# A minibinder against a GntR family transcriptional regulator

This site asks a small helical binder to handle two kinds of chemistry at once. Nonpolar side chains, which favor burial, lie beside charged ones, which need water or a polar partner. The target is a GntR family transcriptional regulator from Actinomycetes, possibly a single domain of it, and the binder has 63 residues.

Target sequence: MTGGVQRPIKQSEIVARAITDQIVNEALAEGTRLPNERQMLDTYKVGRSTLREALRLLESRGILTIRAGRDGGPIVRQPRAADLGEALTLLMQYQDVPFSKLFEARQALEPMLARMAASNIDDETIARLKSINKEITDNIDDRDVFRAKNVEFHEVIAAAANSPVLELLTAMLESVADGLAFGVVAGDFTHQHRTNAIKAHERIIKALAARSAEAAEKEMRRHLDEGNKAWKAAYRDLPRRPWAASMAASGRNGF

Starting design: MLTDEELRKILFRNLKEYLIEYEGAESDDSVSDEEFLLSNGFTEKDLEDEAQAFKRVYLWENR

Computed backbone of the complex, before any changes:
Amino acid sequence: MTGGVQRPIKQSEIVARAITDQIVNEALAEGTRLPNERQMLDTYKVGRSTLREALRLLESRGILTIRAGRDGGPIVRQPRAADLGEALTLLMQYQDVPFSKLFEARQALEPMLARMAASNIDDETIARLKSINKEITDNIDDRDVFRAKNVEFHEVIAAAANSPVLELLTAMLESVADGLAFGVVAGDFTHQHRTNAIKAHERIIKALAARSAEAAEKEMRRHLDEGNKAWKAAYRDLPRRPWAASMAASGRNGF
Amino acid sequence: MLTDEELRKILFRNLKEYLIEYEGAESDDSVSDEEFLLSNGFTEKDLEDEAQAFKRVYLWENR
């Protein structure tokens, strides 16, 4: 046995690559049912355990889902920013990263995305932002609507920045712990908070409509700072382990 | 580990102090912190949602 220097690529990885290539080359949509297990065994000429390992690899990569039952089998699934958020959640937990560090990352990214959006945003997207803010206003006493539309408002701006990687990073941050961070910092505790958020949104929209990169960045930062202040006050006395002591006890170096 | 009741006490006190400090609410020590919040614009659902979020962050920080 010639171990060590070069290993052959595992059959399961070869099959996983072939299935991925099929999905991509045929542009298979989310929800498309792939061939059943028997058909795949015939196509790829591998053992059942090798095929199942390949399918599990693809499921872990978010490329497909295995559905049980008579309508089941492998179903095409497109990777999402939430998949990255689950990975980040795990990493942060293993390294004992404080929850508040998500706000720090958000405050670094979103004002810059608003600045970039000012250069790229079209009138249709500005109208969309106004519509979102009107829906918030019309439903000001419904905190579930407020929170959902506040997230949508920020997502639309991030998309308008025309920076796909930065957009994915903000979507990843939003999804950490099932969106806990973004739900907490909505700044929606009172009617006055919700009114202030609506006005902040109006100032951001005005800056974007004026195509003022500097004003858009400034107003987004102001908006996020206002929400962060409310969060800090509400969470001021939350008991927690000190981050430095936690890292030392674990023997791990943080990022 | 803090109980749910202990966590709610911490959160509701902090929210009351926020209303007084930043929203101009008048302090009222004759009622519980929860009763104070309910009379200052919070609903029971609001407080339950915030308590669940606070507990989730607590569990994150103290896993």

All structures and outcomes here are computed, and none has been confirmed by experiment. Each round mutates the working design, the best one so far, and is compared with it. Residues numbered up to 63 are the binder's, and all higher numbers are the target's.

## The charged contacts

Round 1 makes Glu17Val/Phe42Leu/Glu50Phe. Glu17, in the binder's first helix, pairs with the target's Arg236, and loop residue Phe42 rests on Phe189 and Thr190. Glu50, in the third helix, forms salt bridges with Arg143 and Arg147. The predicted result is a loss of binding relative to the starting design. Phe50 finds Val184, Val185 and Phe189, while Val17 and Leu42 only graze the target. The new nonpolar contact probably cannot repay the lost charge pairing.

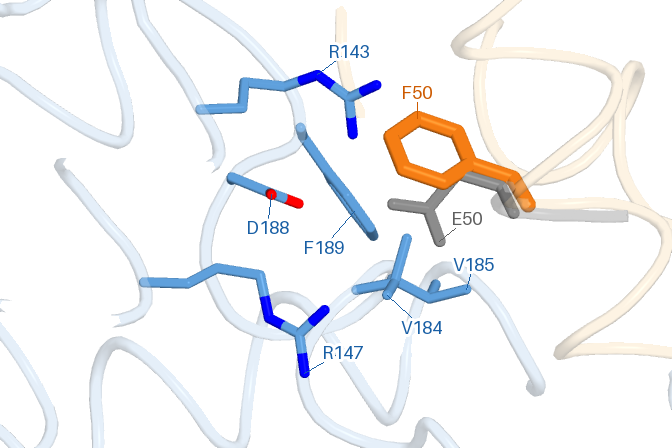
Glu50Phe near the target's Arg143, Arg147 and Phe189, with the old side chain gray, the new one orange and target residues blue. Throughout, dashed lines are the polar contacts of just the one model drawn; the text counts only contacts that most of the models share.

Round 2 tries Tyr22Asp/Glu61Tyr. Tyr22 lies against Lys229, while Glu61, near the end of the third helix, pairs with Arg240 and hydrogen-bonds to the Phe99 backbone. Following these mutations, the binder is predicted to bind more tightly, and both are carried forward. Asp22 stays against Lys229, and Tyr61 packs on Val97 and Phe99. An acid beside the lysine and a ring on nonpolar surface could each help.

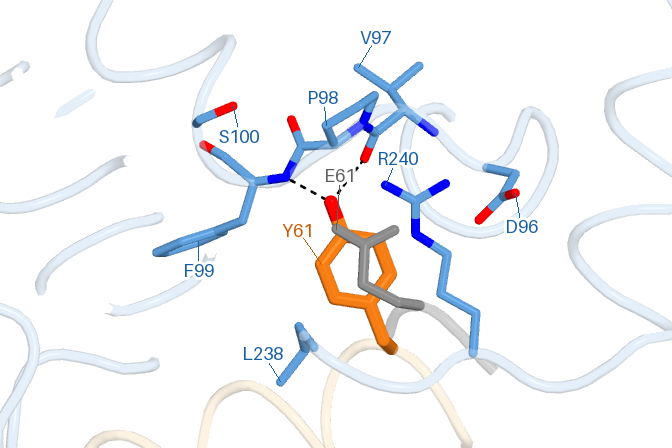
Glu61Tyr among Val97, Phe99 and Arg240.

Round 3, Asp22Tyr/Asp49Glu/Tyr61Glu, reverses both mutations and lengthens Asp49, which touches Arg143. In the model, this binder should bind less avidly than the working design. Glu61 recovers Arg240, and Glu49 pairs with Arg143 but also approaches the like-charged Asp144. Added salt bridges apparently do not guarantee a better interface.

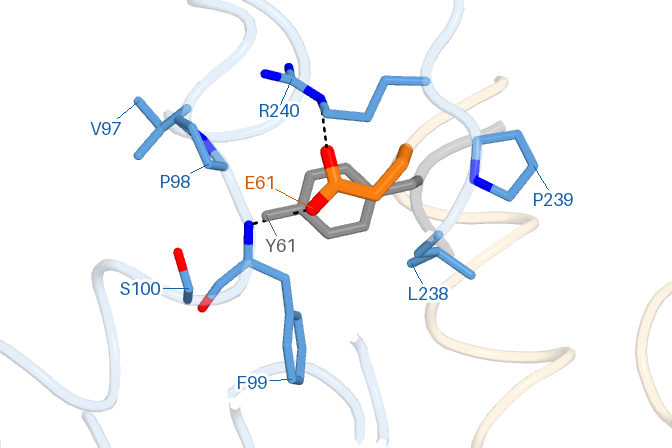
Tyr61Glu beside Pro98, Phe99 and Arg240.

## The first helix and the surface from Ala234 to Pro239

Round 4 introduces Asn14Ser/Leu15Tyr/Tyr58Met. Asn14 hydrogen-bonds to the Ala234 backbone, Leu15 sits against Phe189 and Ala234, and Tyr58 touches Pro239. On this prediction, the mutations would make binding much weaker. No reliable bound structure emerges, so contacts cannot explain the loss. Serine may be too short for the hydrogen bond, or tyrosine too bulky for the leucine's space.

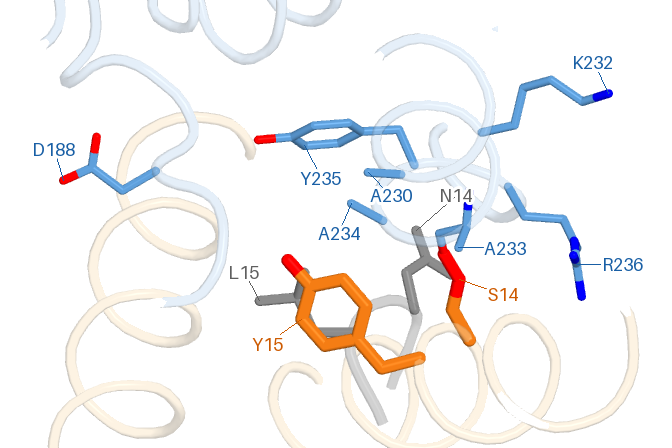
Asn14Ser/Leu15Tyr near Ala233, Ala234 and Arg236.

Round 5 combines Leu2Lys/Tyr61Asn. Leu2, at the binder's N-terminus, touches Pro239, and Tyr61 covers Val97 and Phe99. The pair is predicted to be detrimental to binding. Lys2 keeps the proline contact, while Asn61 hydrogen-bonds to the Phe99 backbone and reaches Arg240. Giving up nonpolar packing at position 61 may be the cost.

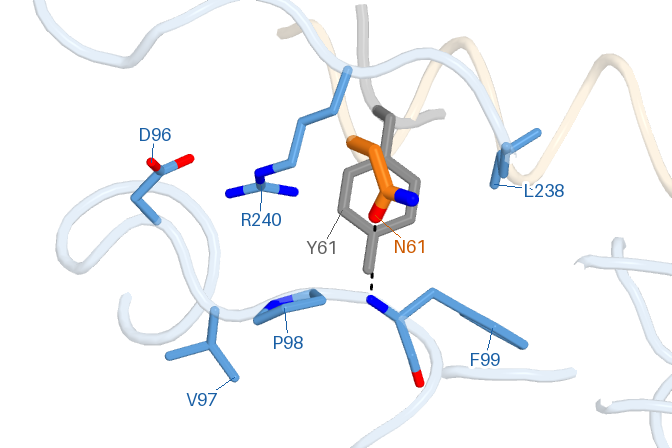
Tyr61Asn beside Val97, Phe99 and Arg240.

Round 6 alters the first helix with Ile10Pro/Leu11Trp/Asp22Ser. Ile10 packs on Asp237 and Pro239, Leu11 grazes Ala234, and Asp22 meets Lys229. Predicted binding worsens greatly. Trp11 reaches Ala234 and Tyr235, but Pro10 and Ser22 make no lasting contact. Proline lacks the amide hydrogen that a helix uses, so it may also distort the binder.

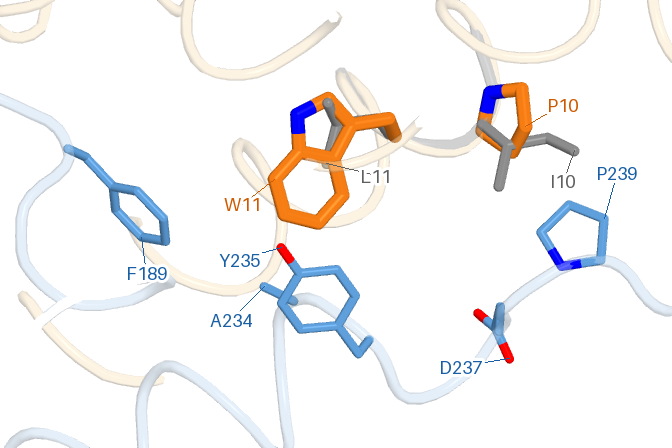
Ile10Pro/Leu11Trp facing Ala234, Tyr235, Asp237 and Pro239.

## The third helix, from Arg143 to Leu238

Round 7 makes Asp49Tyr/Tyr61Leu, replacing an acid that touches Arg143 and the ring on Val97 and Phe99. The computed result is a gain in binding over the working design, and both mutations stay. Tyr49 lies on Arg143 and hydrogen-bonds to Asp144, while Leu61 turns to Leu238. Tyrosine plausibly suits this mixed patch because its ring can cover an arginine while its hydroxyl serves an acid. Either mutation could account for the gain.

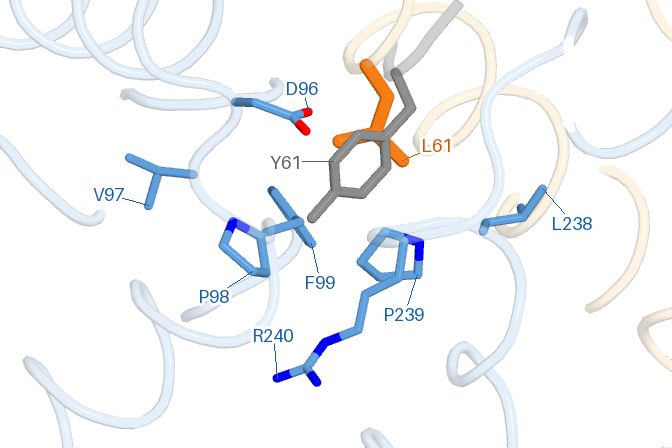
Tyr61Leu between Phe99 and Leu238.

Round 8 tries Asp22Gln/Tyr49Asp/Leu61Asn. Asp22 now forms a salt bridge with Lys229, Tyr49 spans Arg143 and Asp144, and Leu61 touches Leu238. Following these mutations, the binder is expected to bind far less tightly. Gln22 and Asp49 drift out of contact, and Asn61 again takes the Phe99 backbone and Arg240. Those polar contacts seem a poor exchange for what is lost.

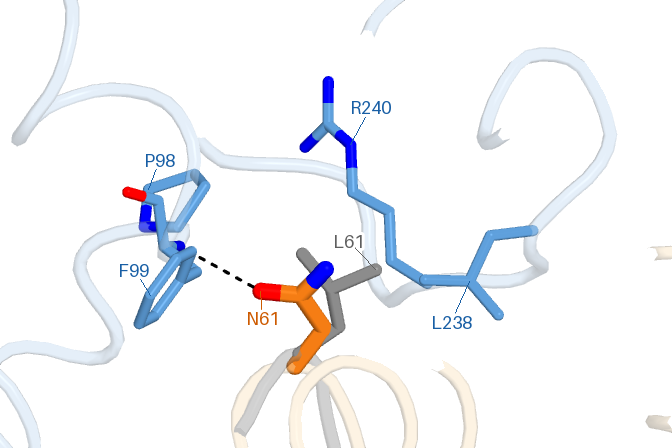
Leu61Asn near Phe99, Leu238 and Arg240, with the old binder laid onto the new pose.

Round 9 brings in Asp46Asn/Glu50Lys. Asp46 pairs with Arg143 and Arg194, while Glu50 pairs with Arg143 and touches Phe189, close to Asp188. By prediction, this binder should bind far less avidly than the working design. The model cannot place it with confidence. Removing both acids and adding a positive charge beside the arginines is a likely cause.

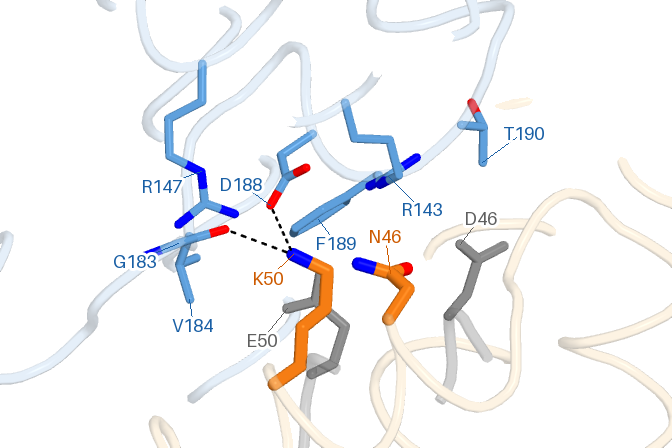
Asp46Asn/Glu50Lys near Arg143, Arg147 and Asp188.

Round 10 makes Leu7Ser/Glu50Gln/Tyr58Met. Leu7 brushes Leu238, Glu50 holds Arg143, and Tyr58 rests on Leu238. On this prediction, the set would make binding weaker. Ser7 loses contact, and Met58 covers Leu238 and Pro239. Gln50 keeps Phe189 and hydrogen-bonds to the Asp188 backbone, but has no salt bridge. Glutamine is nearly glutamate's shape, which suggests that the charge matters.

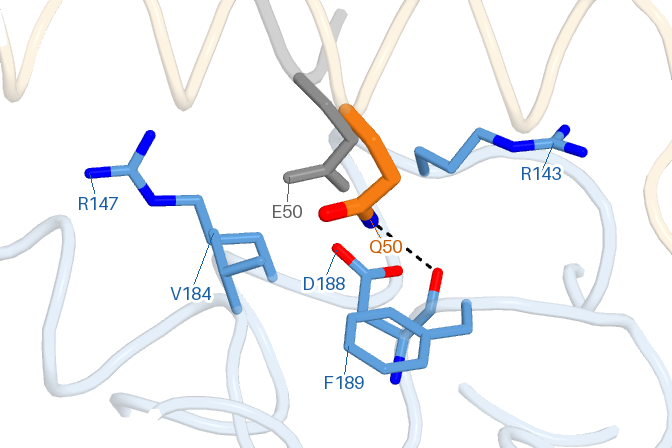
Glu50Gln among Arg143, Asp188 and Phe189.

Round 11 tries Phe42Tyr/Glu50Asn/Ala53Ser. Phe42 covers Phe189 and Thr190, Glu50 pairs with Arg143, and Ala53 just reaches Leu180 and Tyr235. These mutations are expected to be detrimental to binding. Tyr42 keeps the same partners, and Ser53 remains marginal. Asn50 hydrogen-bonds to Arg143 and leaves Phe189, probably a weaker arrangement than the acid provides.

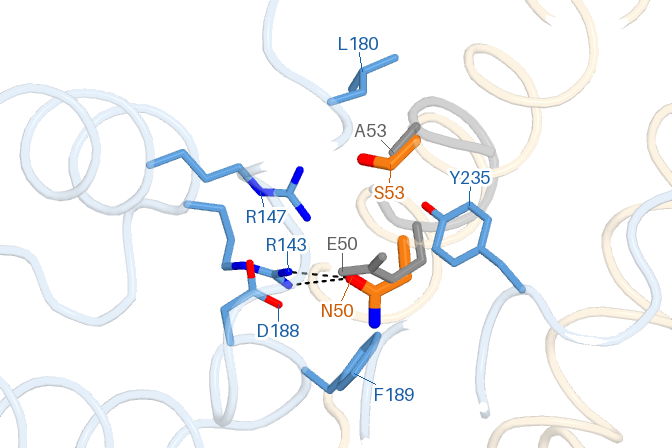
Glu50Asn/Ala53Ser near Arg143, Leu180, Phe189 and Tyr235.

Round 12 introduces Gly41His/Glu50Trp/Tyr58Phe. Loop residue Gly41 skims Thr190, Glu50 meets Arg143 and Phe189, and Tyr58 lies on Leu238. Modelled binding worsens. His41 adds little, Phe58 covers Leu238 and Pro239, and Trp50 packs against Val184, Phe189 and Tyr235. As in round 1, a ring at position 50 finds nonpolar partners but abandons the arginine, which may explain the loss.

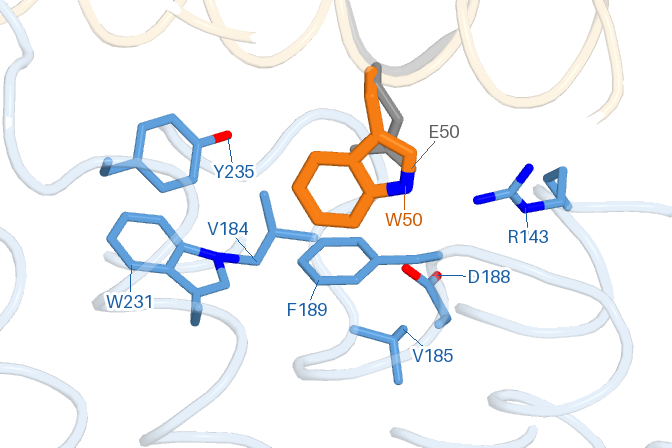
Glu50Trp among Arg143, Val184, Phe189 and Tyr235.

## Around Phe189 and the Pro239 loop

Round 13 combines Glu6Gln/Phe42Met/Asn62Gln. Neither Glu6 nor Asn62 steadily touches the target, while Phe42 sits on Phe189 and Thr190. The predicted result is a gain in binding, and this becomes the working design. Gln6 remains out of contact, Met42 keeps both partners, and Gln62 hydrogen-bonds to the Pro239 backbone. Elsewhere, Leu19 reaches Thr190. Glutamine's extra reach and methionine's flexibility may both contribute.

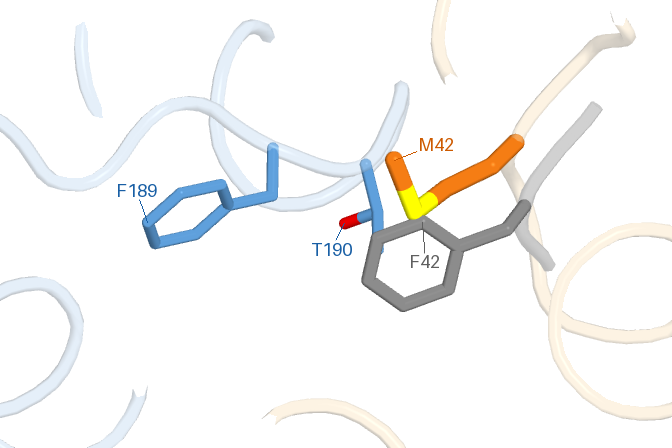
Phe42Met against Phe189 and Thr190.

Round 14 makes Glu50Met/Leu61Phe. Glu50 now pairs with both Arg143 and Arg147, and Leu61 packs on Leu238 and Arg240, its backbone bonded to that of Arg241. Following these mutations, the binder is predicted to bind far less tightly. Met50 touches Ala186 and Phe189 but neither arginine. Phe61 moves to the pocket around Thr89, Gln93 and Phe99, normally occupied by the binder's Trp60. This suggests that the helix end has shifted, compounding the lost salt bridges.

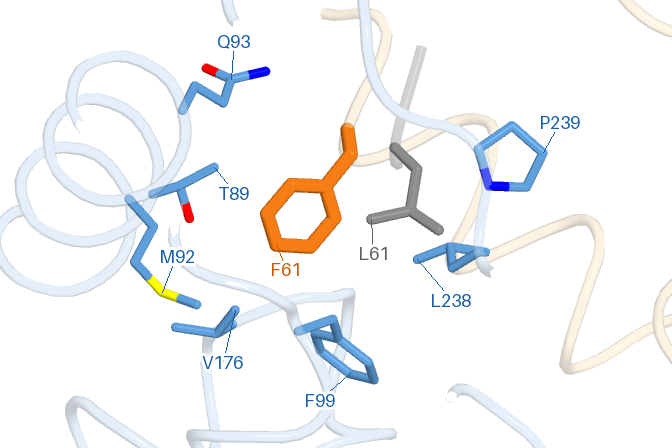
Leu61Phe with Thr89, Gln93, Phe99 and Leu238.

Round 15 tries Leu11Met/Glu50Asp, changing a leucine that grazes Ala234 and the acid between Arg143 and Arg147. According to the model, this binder should bind about as avidly as the working design, which is retained. Met11 reaches Phe189. Asp50 loses Arg147 but keeps Arg143 and Phe189. Preserving the charge probably explains the tolerance, though Met11 could be offsetting a small cost.

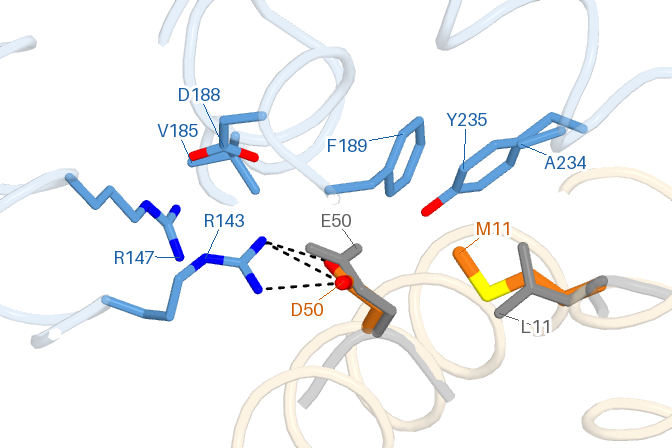
Leu11Met/Glu50Asp near Arg143, Arg147, Phe189 and Ala234.

## The Arg143 patch and the Ala234 helix end

Round 16 introduces Leu15Val/Asp46Glu. Leu15 spans Phe189 and Ala234, and Asp46 bridges Arg143 and Arg194. On this prediction, the pair would make binding much weaker. Val15 no longer reaches Ala234. Glu46 keeps Arg194 but loses Arg143 and approaches the like-charged Asp141. Both mutations conserve chemistry, so side-chain length appears to matter at one or both positions.

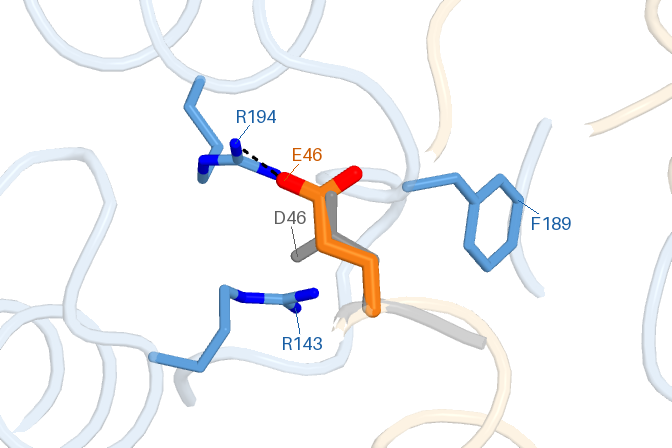
Asp46Glu near Arg143, Phe189 and Arg194.

Round 17 makes Leu7Ala/Tyr49Thr. Leu7 lightly touches Leu238, while Tyr49 covers Arg143 and Arg147 and hydrogen-bonds to Asp144. The pair is predicted to be highly detrimental to binding. Ala7 makes no contact, Thr49 retains only Arg143, and the binder's hydrogen bonds to Pro239 and Arg241 disappear. Threonine seems too short to replace the tyrosine, although Leu7 may also support the binder's fold.

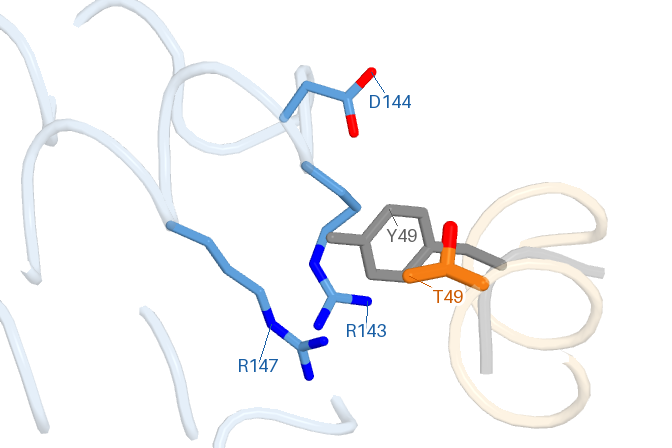
Tyr49Thr beside Arg143, Asp144 and Arg147.

Round 18 tries Asn14Glu/Phe54Ile. Asn14 hydrogen-bonds to Arg236 and the Ala234 backbone, while Phe54 packs on Tyr235 and Leu238 and offers Tyr235 a backbone hydrogen bond. Computed binding worsens sharply. Glu14 pairs with Arg236, but it cannot donate to the Ala234 backbone and sits near Asp237. Ile54 keeps its packing partners without the hydrogen bond. The missing bonds and the repulsion are all plausible causes.

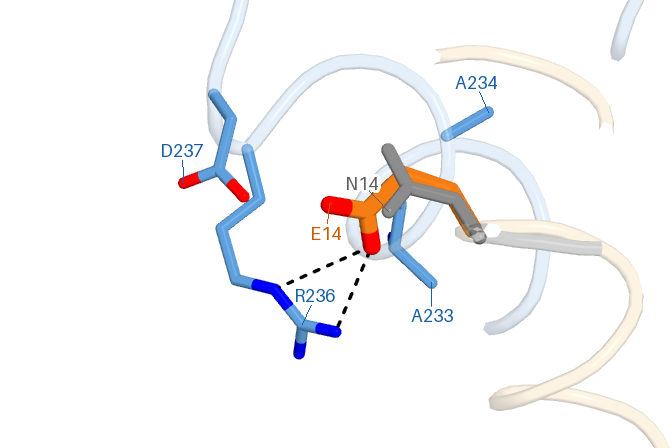
Asn14Glu among Ala233, Ala234, Arg236 and Asp237.

## What the target wants from a binder

The best design comes from round 13 and carries Glu6Gln/Tyr22Asp/Phe42Met/Asp49Tyr/Glu61Leu/Asn62Gln. It is predicted to bind far better than the starting design, with a confidently modelled interface.

Final design: MLTDEQLRKILFRNLKEYLIEDEGAESDDSVSDEEFLLSNGMTEKDLEYEAQAFKRVYLWLQR

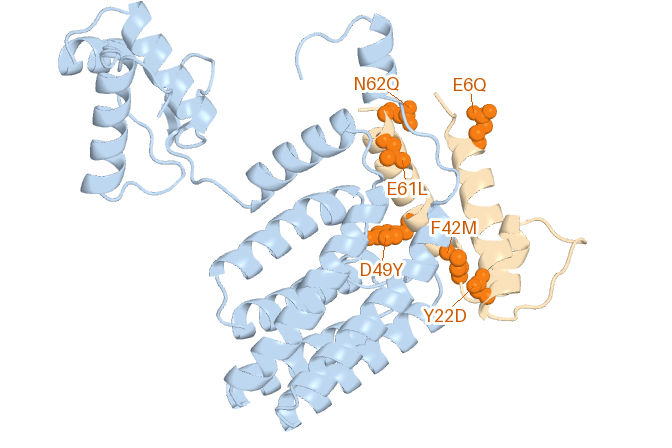
The whole final complex, with the target pale blue, the binder pale orange and side chains that differ from the start as orange spheres.

Every round changes several residues together, so preferences at single positions remain inferences. The predictions most consistently favor an acid at binder position 50, facing the target's Arg143 and Arg147. Glutamate or aspartate serves, and every variant without either fares worse. Nearby, they favor the short Asp46 between Arg143 and Arg194, and Tyr49 across the arginines and Asp144.

Along the first helix, the predictions favor Asn14 as a donor to the Ala234 backbone, Leu15 against Phe189 and Ala234, and Asp22 beside Lys229. Met42 suits Phe189 and Thr190. Toward the C-terminus, they favor Phe54, Tyr58 and Leu61 around Leu238, with Gln62 reaching the Pro239 backbone. Trp60 fills the Phe99 pocket in the final model, but is never mutated.

The predictions argue against trading the acids at 46 and 50 for neutral or positive groups, shortening Tyr49, placing glutamate or asparagine at 61, or putting proline in the first helix. They also advise against adding an acid for one arginine's sake when a target aspartate lies next to it.